Edits to a nanobody modelled against adenosylcobinamide kinase

The target was adenosylcobinamide kinase/adenosylcobinamide-phosphate guanylyltransferase from Bacillota.

Target sequence: MIMITGGSFQNKTAYAMKATGLTESDIIDGAVCTAKDALEAKGIRNYHTLVKRIFMSGEDPLAFTEKLCKASAEAIIMDETGSGIVPIDKNDRLIREAVGRCGCIIAQNCHTVVRVCCGIPTIIKGAEK

Starting nanobody, numbered sequentially rather than by an antibody scheme: QVQLVESGGGSVQAGGSLRLSCAASGQTDSIRKAGWFRQAPGKEREGVAALLIVLGVTYYADSVKGRFTVSLDNAKNTVYLQMNSLKPEDTALYYCAAAKRASGLRPRPSEYDYWGQGTQVTVSA

Folding the sequences together gives this model.
Amino acid sequence: MIMITGGSFQNKTAYAMKATGLTESDIIDGAVCTAKDALEAKGIRNYHTLVKRIFMSGEDPLAFTEKLCKASAEAIIMDETGSGIVPIDKNDRLIREAVGRCGCIIAQNCHTVVRVCCGIPTIIKGAEK
Amino acid sequence: QVQLVESGGGSVQAGGSLRLSCAASGQTDSIRKAGWFRQAPGKEREGVAALLIVLGVTYYADSVKGRFTVSLDNAKNTVYLQMNSLKPEDTALYYCAAAKRASGLRPRPSEYDYWGQGTQVTVSA
Repeated sequence: MIMITGGSFQNKTAYAMKATGLTESDIIDGAVCTAKDALEAKGIRNYHTLVKRIFMSGEDPLAFTEKLCKASAEAIIMDETGSGIVPIDKNDRLIREAVGRCGCIIAQNCHTVVRVCCGIPTIIKGAEK
Repeated sequence: QVQLVESGGGSVQAGGSLRLSCAASGQTDSIRKAGWFRQAPGKEREGVAALLIVLGVTYYADSVKGRFTVSLDNAKNTVYLQMNSLKPEDTALYYCAAAKRASGLRPRPSEYDYWGQGTQVTVSA
């Protein structure tokens, strides 16, 4: 499993397809998919949005993410959590924390983690020398 | 279709070196992962090394780490396995394999779409 992270609008999905050979039809949108579809998918984009949706539904996004890492996913694409001003709203703080923790779970289960910054991919976790 | 042809096998004394080549032909632009496997008589085929072509990430089995190196020459569509400090335990039939998907790093035979015929490596004590 491979994780692609970085800022919004960094062409992360296009890079994931190039690196893995997955097609657009192999990759579902975490902003609109069901949890069942995510567990069956080969690739998931906007995973940070799926985490938010699971949290807001009253379910545990960390437990879901653990299950996802043992399912069918070959690529997870998500925005990285910003480090700016901490949100005043308690739910926004909890969601931001959940996204960060889910990202750590995914990264730990990946053989490769790529961060895209300014459209430039950098491997931040890879195979040994 | 993709065709894979191994070469560079042979006999060598322990401590010696060999370089295996795997020349690919056909529709090679769809390949995302290359792998080297080996099979000793009476044993199951095991993954030795892999290369994720786009990412440039490599994998080596614990038994060959530090001794074997996988590399790619894109201009020749050829994958190499440099085998140094060879041991009698390295004696096997070596296979090159290629896959259209780079889903996993560890080389699993079921994940590879194309296979070569194999080249024999024999390491004498």

None of these binders was made or assayed, and all structures and binding effects are predictions.

The first mutant combined S103H and L105F in the binder's CDR3 loop. S103 had formed a backbone hydrogen bond with target M1 and rested against target E74, while L105 lay on target H111 and A127. Computed binding went down sharply. The model could not place the mutant reliably, possibly because one or both rings crowded the interface.

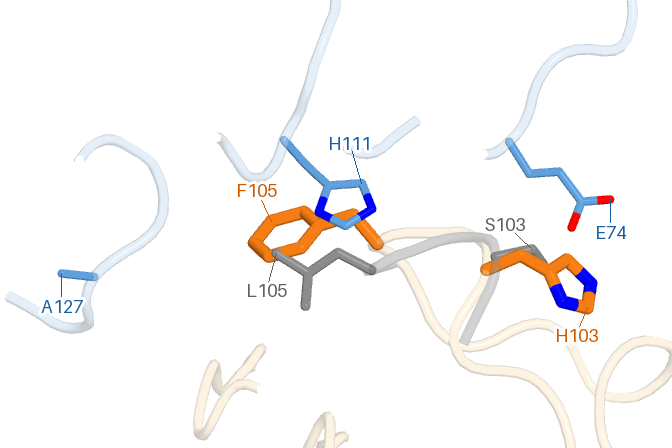
S103H and L105F near target E74, H111 and A127, with old side chains in gray, new ones in orange and target residues in blue. Only one of the repeated predictions is pictured each time, with dashes for its possible hydrogen bonds; the text follows the consensus of the predictions, so the two can differ.

L55W in CDR2 and G104F in CDR3 were next applied to the starting design. L55 had contacted target Y15 and A19, and G104 only grazed target H111. The calculation strongly disfavored the pair. No dependable complex emerged; excess bulk was a plausible cause, although the two edits were not separated.

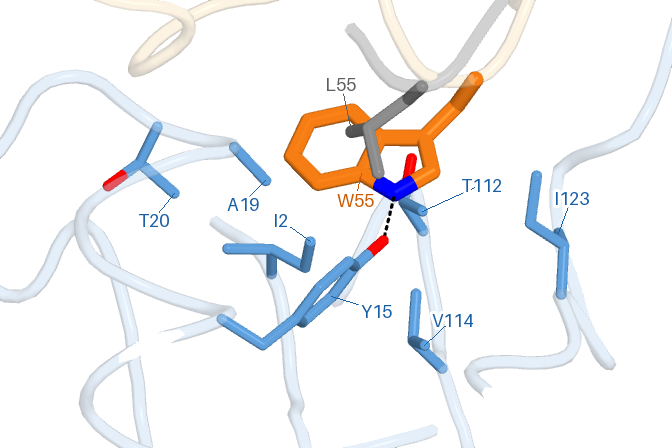
L55W among target I2, Y15, A19, V114 and I123.

Another mutant paired V54L with S103K. Binder V54 had sat against target K18 and A19, and S103 beside target M1 and E74. By the model, this mutant was less likely to bind. Its placement was uncertain, so there was no evidence that the new lysine reached the acidic target E74.

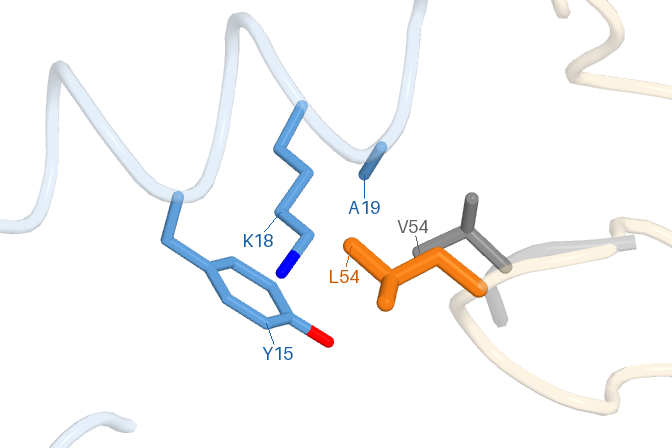
V54L beside target Y15, K18 and A19.

S103T and L105R replaced the serine next to target M1 and E74 and the leucine on target H111 and A127. Computed binding went up, and both edits entered the best design so far. T103 lacked the backbone bond to M1, but it hydrogen-bonded to E74 and fitted against target T20, L22 and E74. R105 retained only H111. Elsewhere, binder V57 left target A127, and binder R101 was no longer near the like-charged target K42. Threonine offers both a hydroxyl and a methyl group, which may have suited this partly polar, partly hydrophobic patch, but neither edit could be credited alone.

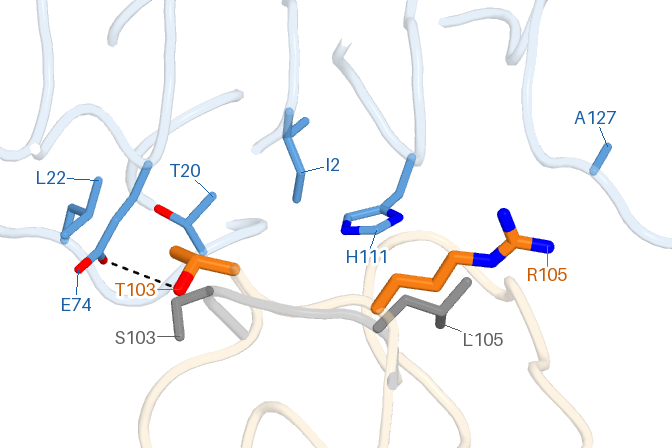
S103T and L105R with target T20, L22, E74, H111 and A127.

On that background, V54Q changed the valine touching target K18 and A19, and T103N changed the threonine touching target T20, L22 and E74. The mutant was far less likely to bind, by the model. It had no well-defined position on the target. Both edits exchanged a compact, branched side chain for a polar amide, which probably fitted less closely at one or both sites.

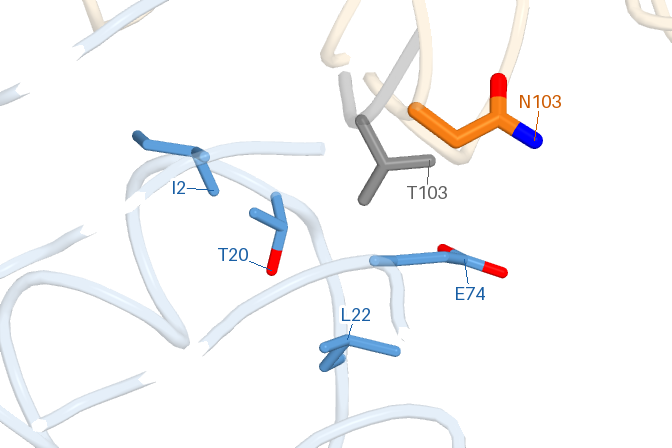
T103N near target I2, T20, L22 and E74.

The single edit R105S shortened the binder side chain that lay against target H111. It was disfavored by the calculation. Serine scarcely reached H111, and binder T103 lost its contact with target T20 and its hydrogen bond to target E74. Binder L55 gained target I2, while binder R101 again approached target K42. A substantial contact at position 105 may therefore have helped to seat the neighboring part of the loop.

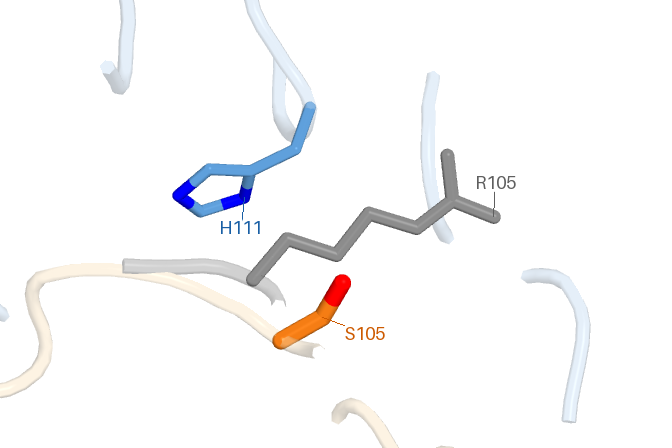
R105S beside target H111.

In CDR1, R32W replaced an arginine that hydrogen-bonded to the backbone of target K18. Computed binding fell steeply. No reliable arrangement was found, and a likely explanation was that the broad, rigid indole could not present a hydrogen-bond donor where the flexible arginine had.

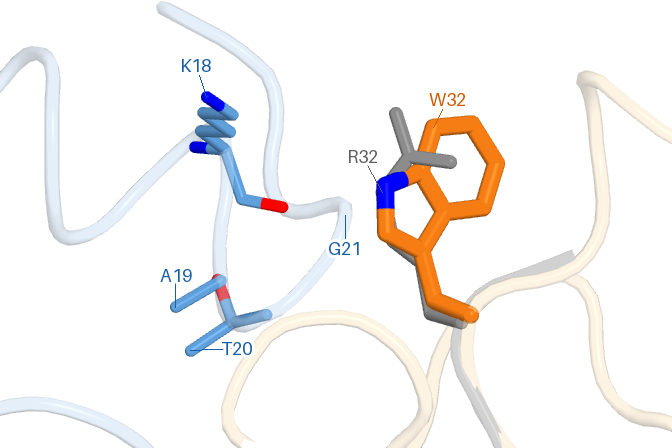
R32W laid onto the earlier design's pose, near target K18, A19, T20 and G21.

R105P exchanged the arginine on target H111 for proline. Computed binding was essentially unchanged, and the best design so far kept arginine. Proline maintained the H111 contact. Binder T103 lost the same interactions as with R105S, and binder R101 neared target K42, but R101 also gained target G21 and binder A102 settled against target T20. Together with the serine result, this suggested that contact with H111 mattered more at position 105 than positive charge.

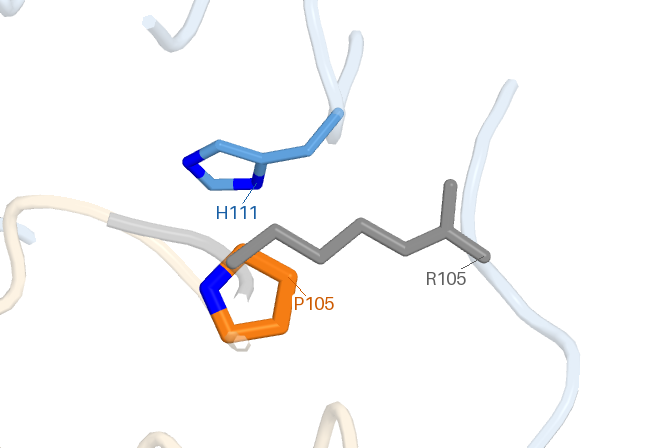
R105P beside target H111.

R32S was then combined with R106N. Binder R32 had donated its hydrogen bond to the target K18 backbone, whereas R106 had no persistent partner on the target. The combination was heavily disfavored by the calculation. The complex could not be modelled with confidence. Serine was probably too short to reach K18, though an effect of R106N on the loop could not be excluded.

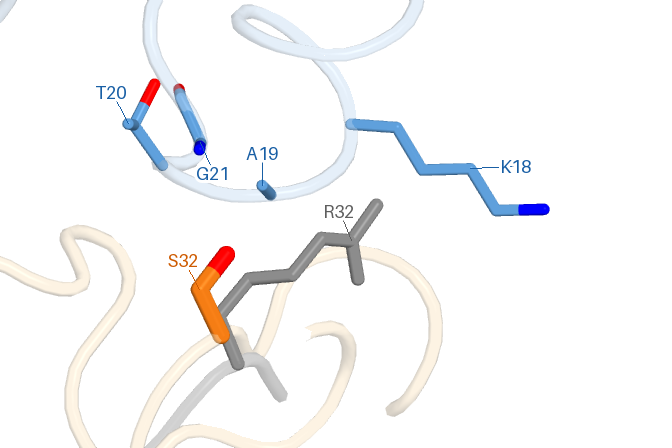
R32S near target K18, A19, T20 and G21.

R101Y and A102N altered adjacent CDR3 residues. R101 had leaned on target L22 and formed salt bridges with target D26 and E74, and A102 shared a backbone hydrogen bond with target T20. The model rated this mutant much less likely to bind and gave it no settled orientation. Tyrosine cannot form those salt bridges, and asparagine may have crowded the close approach of the two backbones.

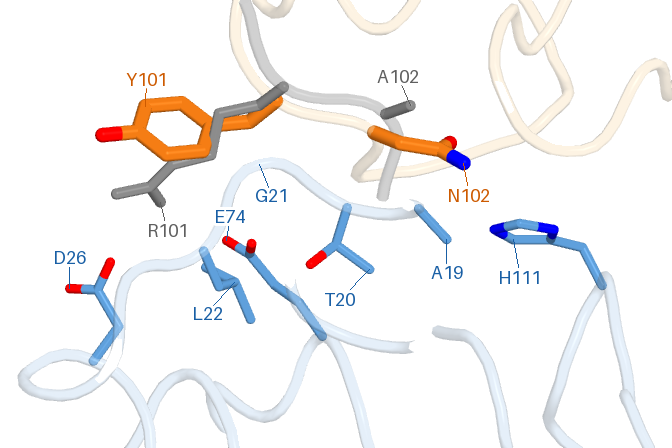
R101Y and A102N with target T20, L22, D26 and E74.

The next mutant carried K100F and T103I. Binder K100 had only brushed target T20 and G21, while T103 contacted target T20 and L22 and hydrogen-bonded to target E74. Computed binding went down. F100 remained peripheral. I103 touched E74 and made a backbone hydrogen bond to target H111, but lost T20, L22 and the bond to E74. These changes pointed to position 103, now larger and without a hydroxyl, as the likelier cause.

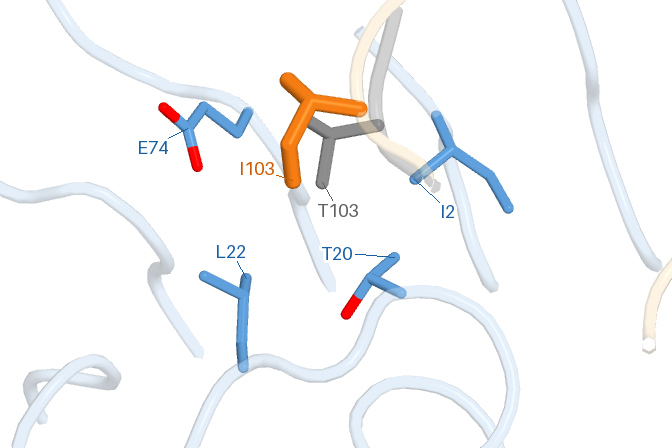
T103I near target I2, T20, L22 and E74.

K100R alone preserved the positive charge at the fringe of target T20 and G21. The calculation showed no clear preference, and lysine was retained. Arginine made the same glancing contacts, consistent with a side chain that contributed little to the interface.

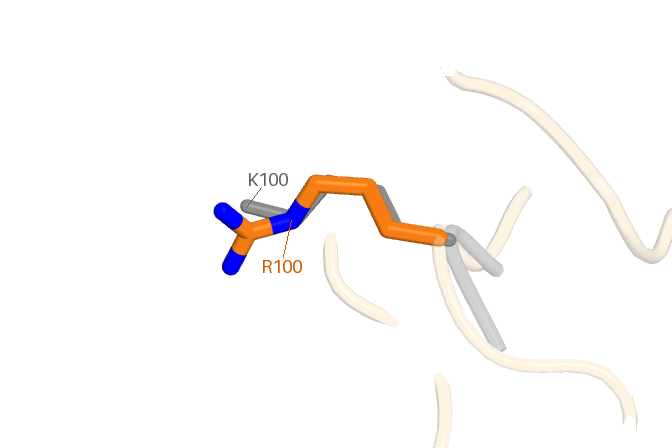
K100R, with no target residue close enough to be drawn.

V57A trimmed a CDR2 valine that lightly touched target T112, I123 and G126, and R105L restored the original leucine in place of the arginine on target H111. This mutant was less likely to bind, according to the model. Its contacts could not be assigned reliably, leaving it unclear whether the smaller residue at 57 or the reversion at 105 was responsible.

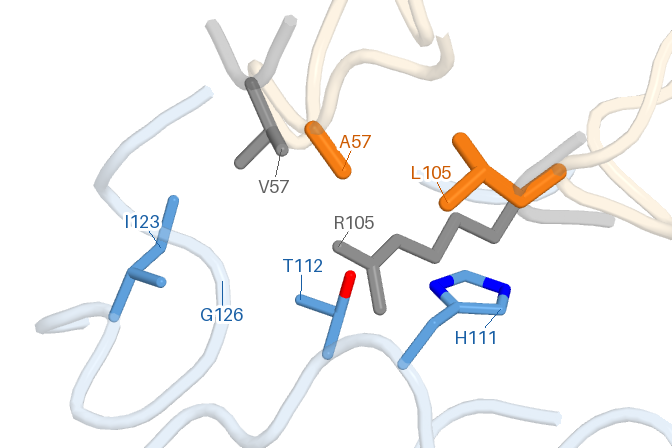
R105L and V57A with target H111, T112, I123 and G126.

R32K and G104S changed the arginine bonded to the target K18 backbone and a glycine with no lasting target contact. The calculation favored the pair, which became the best design so far. K32 kept the hydrogen bond and added contact with target G21, while S104 just reached target H111. Lysine, unlike tryptophan or serine, remained a long, flexible, positively charged donor. Replacing glycine may also have steadied CDR3, so the gain could have come from either edit.

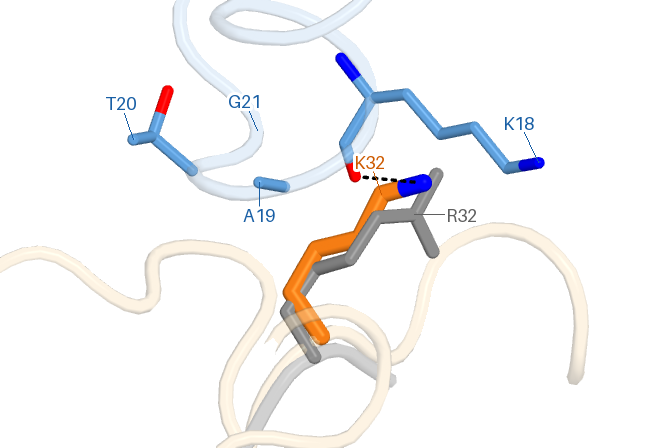
R32K near target K18, A19, T20 and G21.

V54D and T58D placed two acidic residues in CDR2 of that design. V54 had nestled against target Y15, K18 and A19, and T58 hydrogen-bonded to target E128. There was a large drop in computed binding. No trustworthy geometry resulted. Aspartate at 54 would have put a charge into a largely nonpolar contact, and aspartate at 58 may have repelled E128.

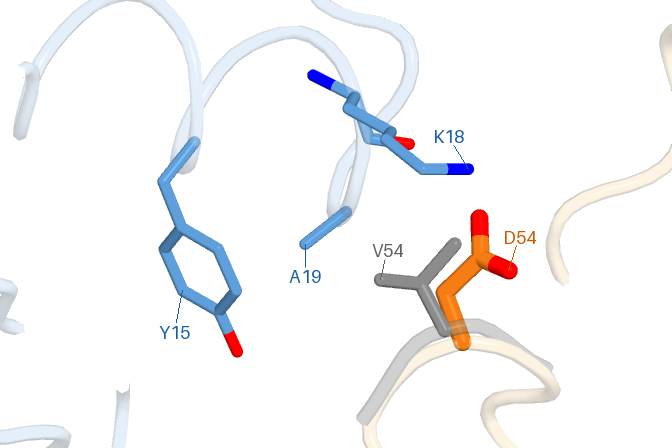
V54D beside target Y15, K18 and A19.

V57T was examined together with R101K. Binder V57 had skimmed target T112, I123 and G126, while R101 touched target L22, formed a salt bridge with target D26 and lay near target K42. The mutant was strongly disfavored by the calculation, and its position on the target was unresolved. Arginine's reach and broad guanidinium group may have been needed in addition to its charge, but the new hydroxyl at 57 could also have been costly.

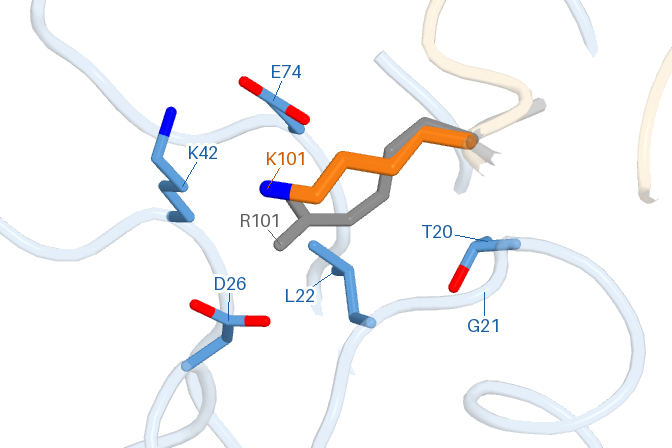
R101K laid onto the earlier design's pose, near target L22, D26, K42 and E74.

S104T and R106K changed a binder serine in marginal contact with target H111 and an arginine with no regular target partner. Computed binding rose, and both edits were carried forward. T104 still only grazed H111, and K106 stayed clear of steady contact, so the contacts did not explain the gain.

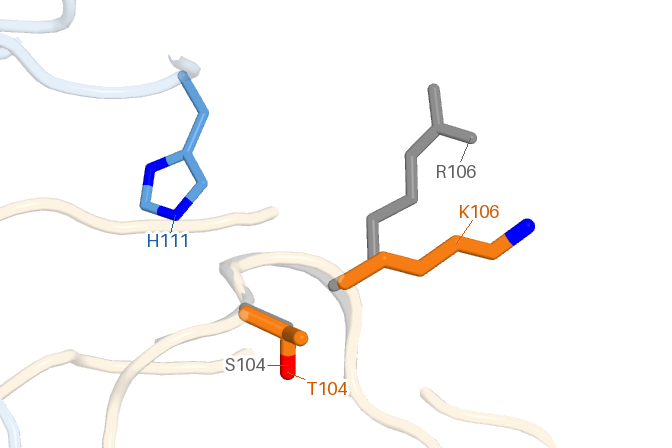
S104T and R106K with target H111.

L55I altered the branching of the CDR2 leucine that rested on target Y15 and A19. By the model, the mutant was more likely to bind, and it became the best design so far. I55 gave up Y15 but kept A19 and reached target I2, T112, V114 and I123, while binder T58 lost its hydrogen bond to target E128. Because leucine and isoleucine are the same size, the gain probably reflected a better match of shape to this mostly hydrophobic surface.

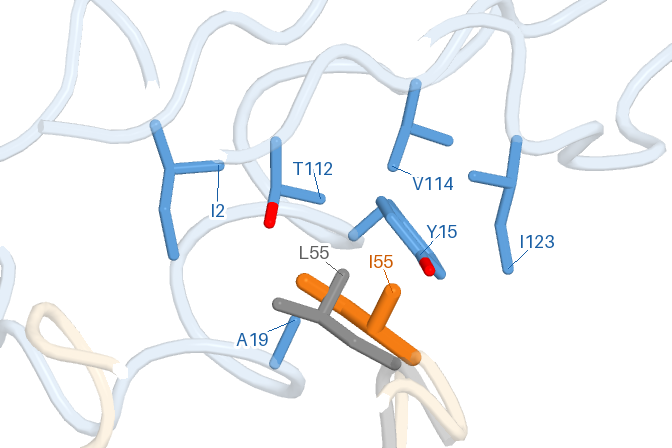
L55I among target I2, Y15, A19, T112, V114 and I123.

That mutant was the best design overall, differing from the start by R32K, L55I, S103T, G104T, L105R and R106K. The model placed it confidently and rated it far more likely to bind than the starting nanobody.

Final sequence: QVQLVESGGGSVQAGGSLRLSCAASGQTDSIKKAGWFRQAPGKEREGVAALLIVIGVTYYADSVKGRFTVSLDNAKNTVYLQMNSLKPEDTALYYCAAAKRATTRKPRPSEYDYWGQGTQVTVSA

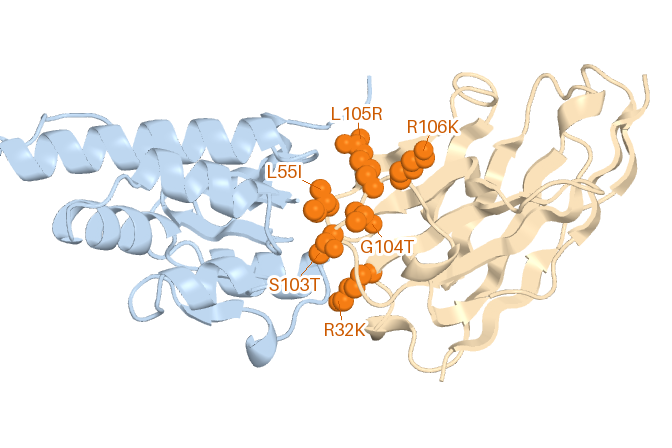
The whole final complex, with the target in pale blue, the binder in pale orange and side chains that differ from the start as orange spheres.

Overall, the predictions favored a binder that engaged this target with all three loops. In CDR1, they favored a long, flexible donor at 32, such as lysine, directed at the backbone of target K18. In CDR2, they favored compact, branched hydrophobic residues: V54 on target Y15, K18 and A19, I55 between that helix and the strand residues around target V114, and V57 on target I123.

In CDR3, the favored design placed R101 against the acidic target D26 and E74, a small A102 beside the target T20 backbone, and T103 where it could both touch target T20 and L22 and hydrogen-bond to E74. Position 105 appeared to need contact with target H111, which arginine and proline both supplied; in the final design, R105 also hydrogen-bonded to the backbones of target H111 and G126. The calculation disfavored tryptophan at 32 and serine at 105 as single edits. On the less direct evidence of paired edits, it also argued against aromatic residues at 55 or along 101 to 105, polar or acidic replacements in CDR2, and loss of the arginine at 101.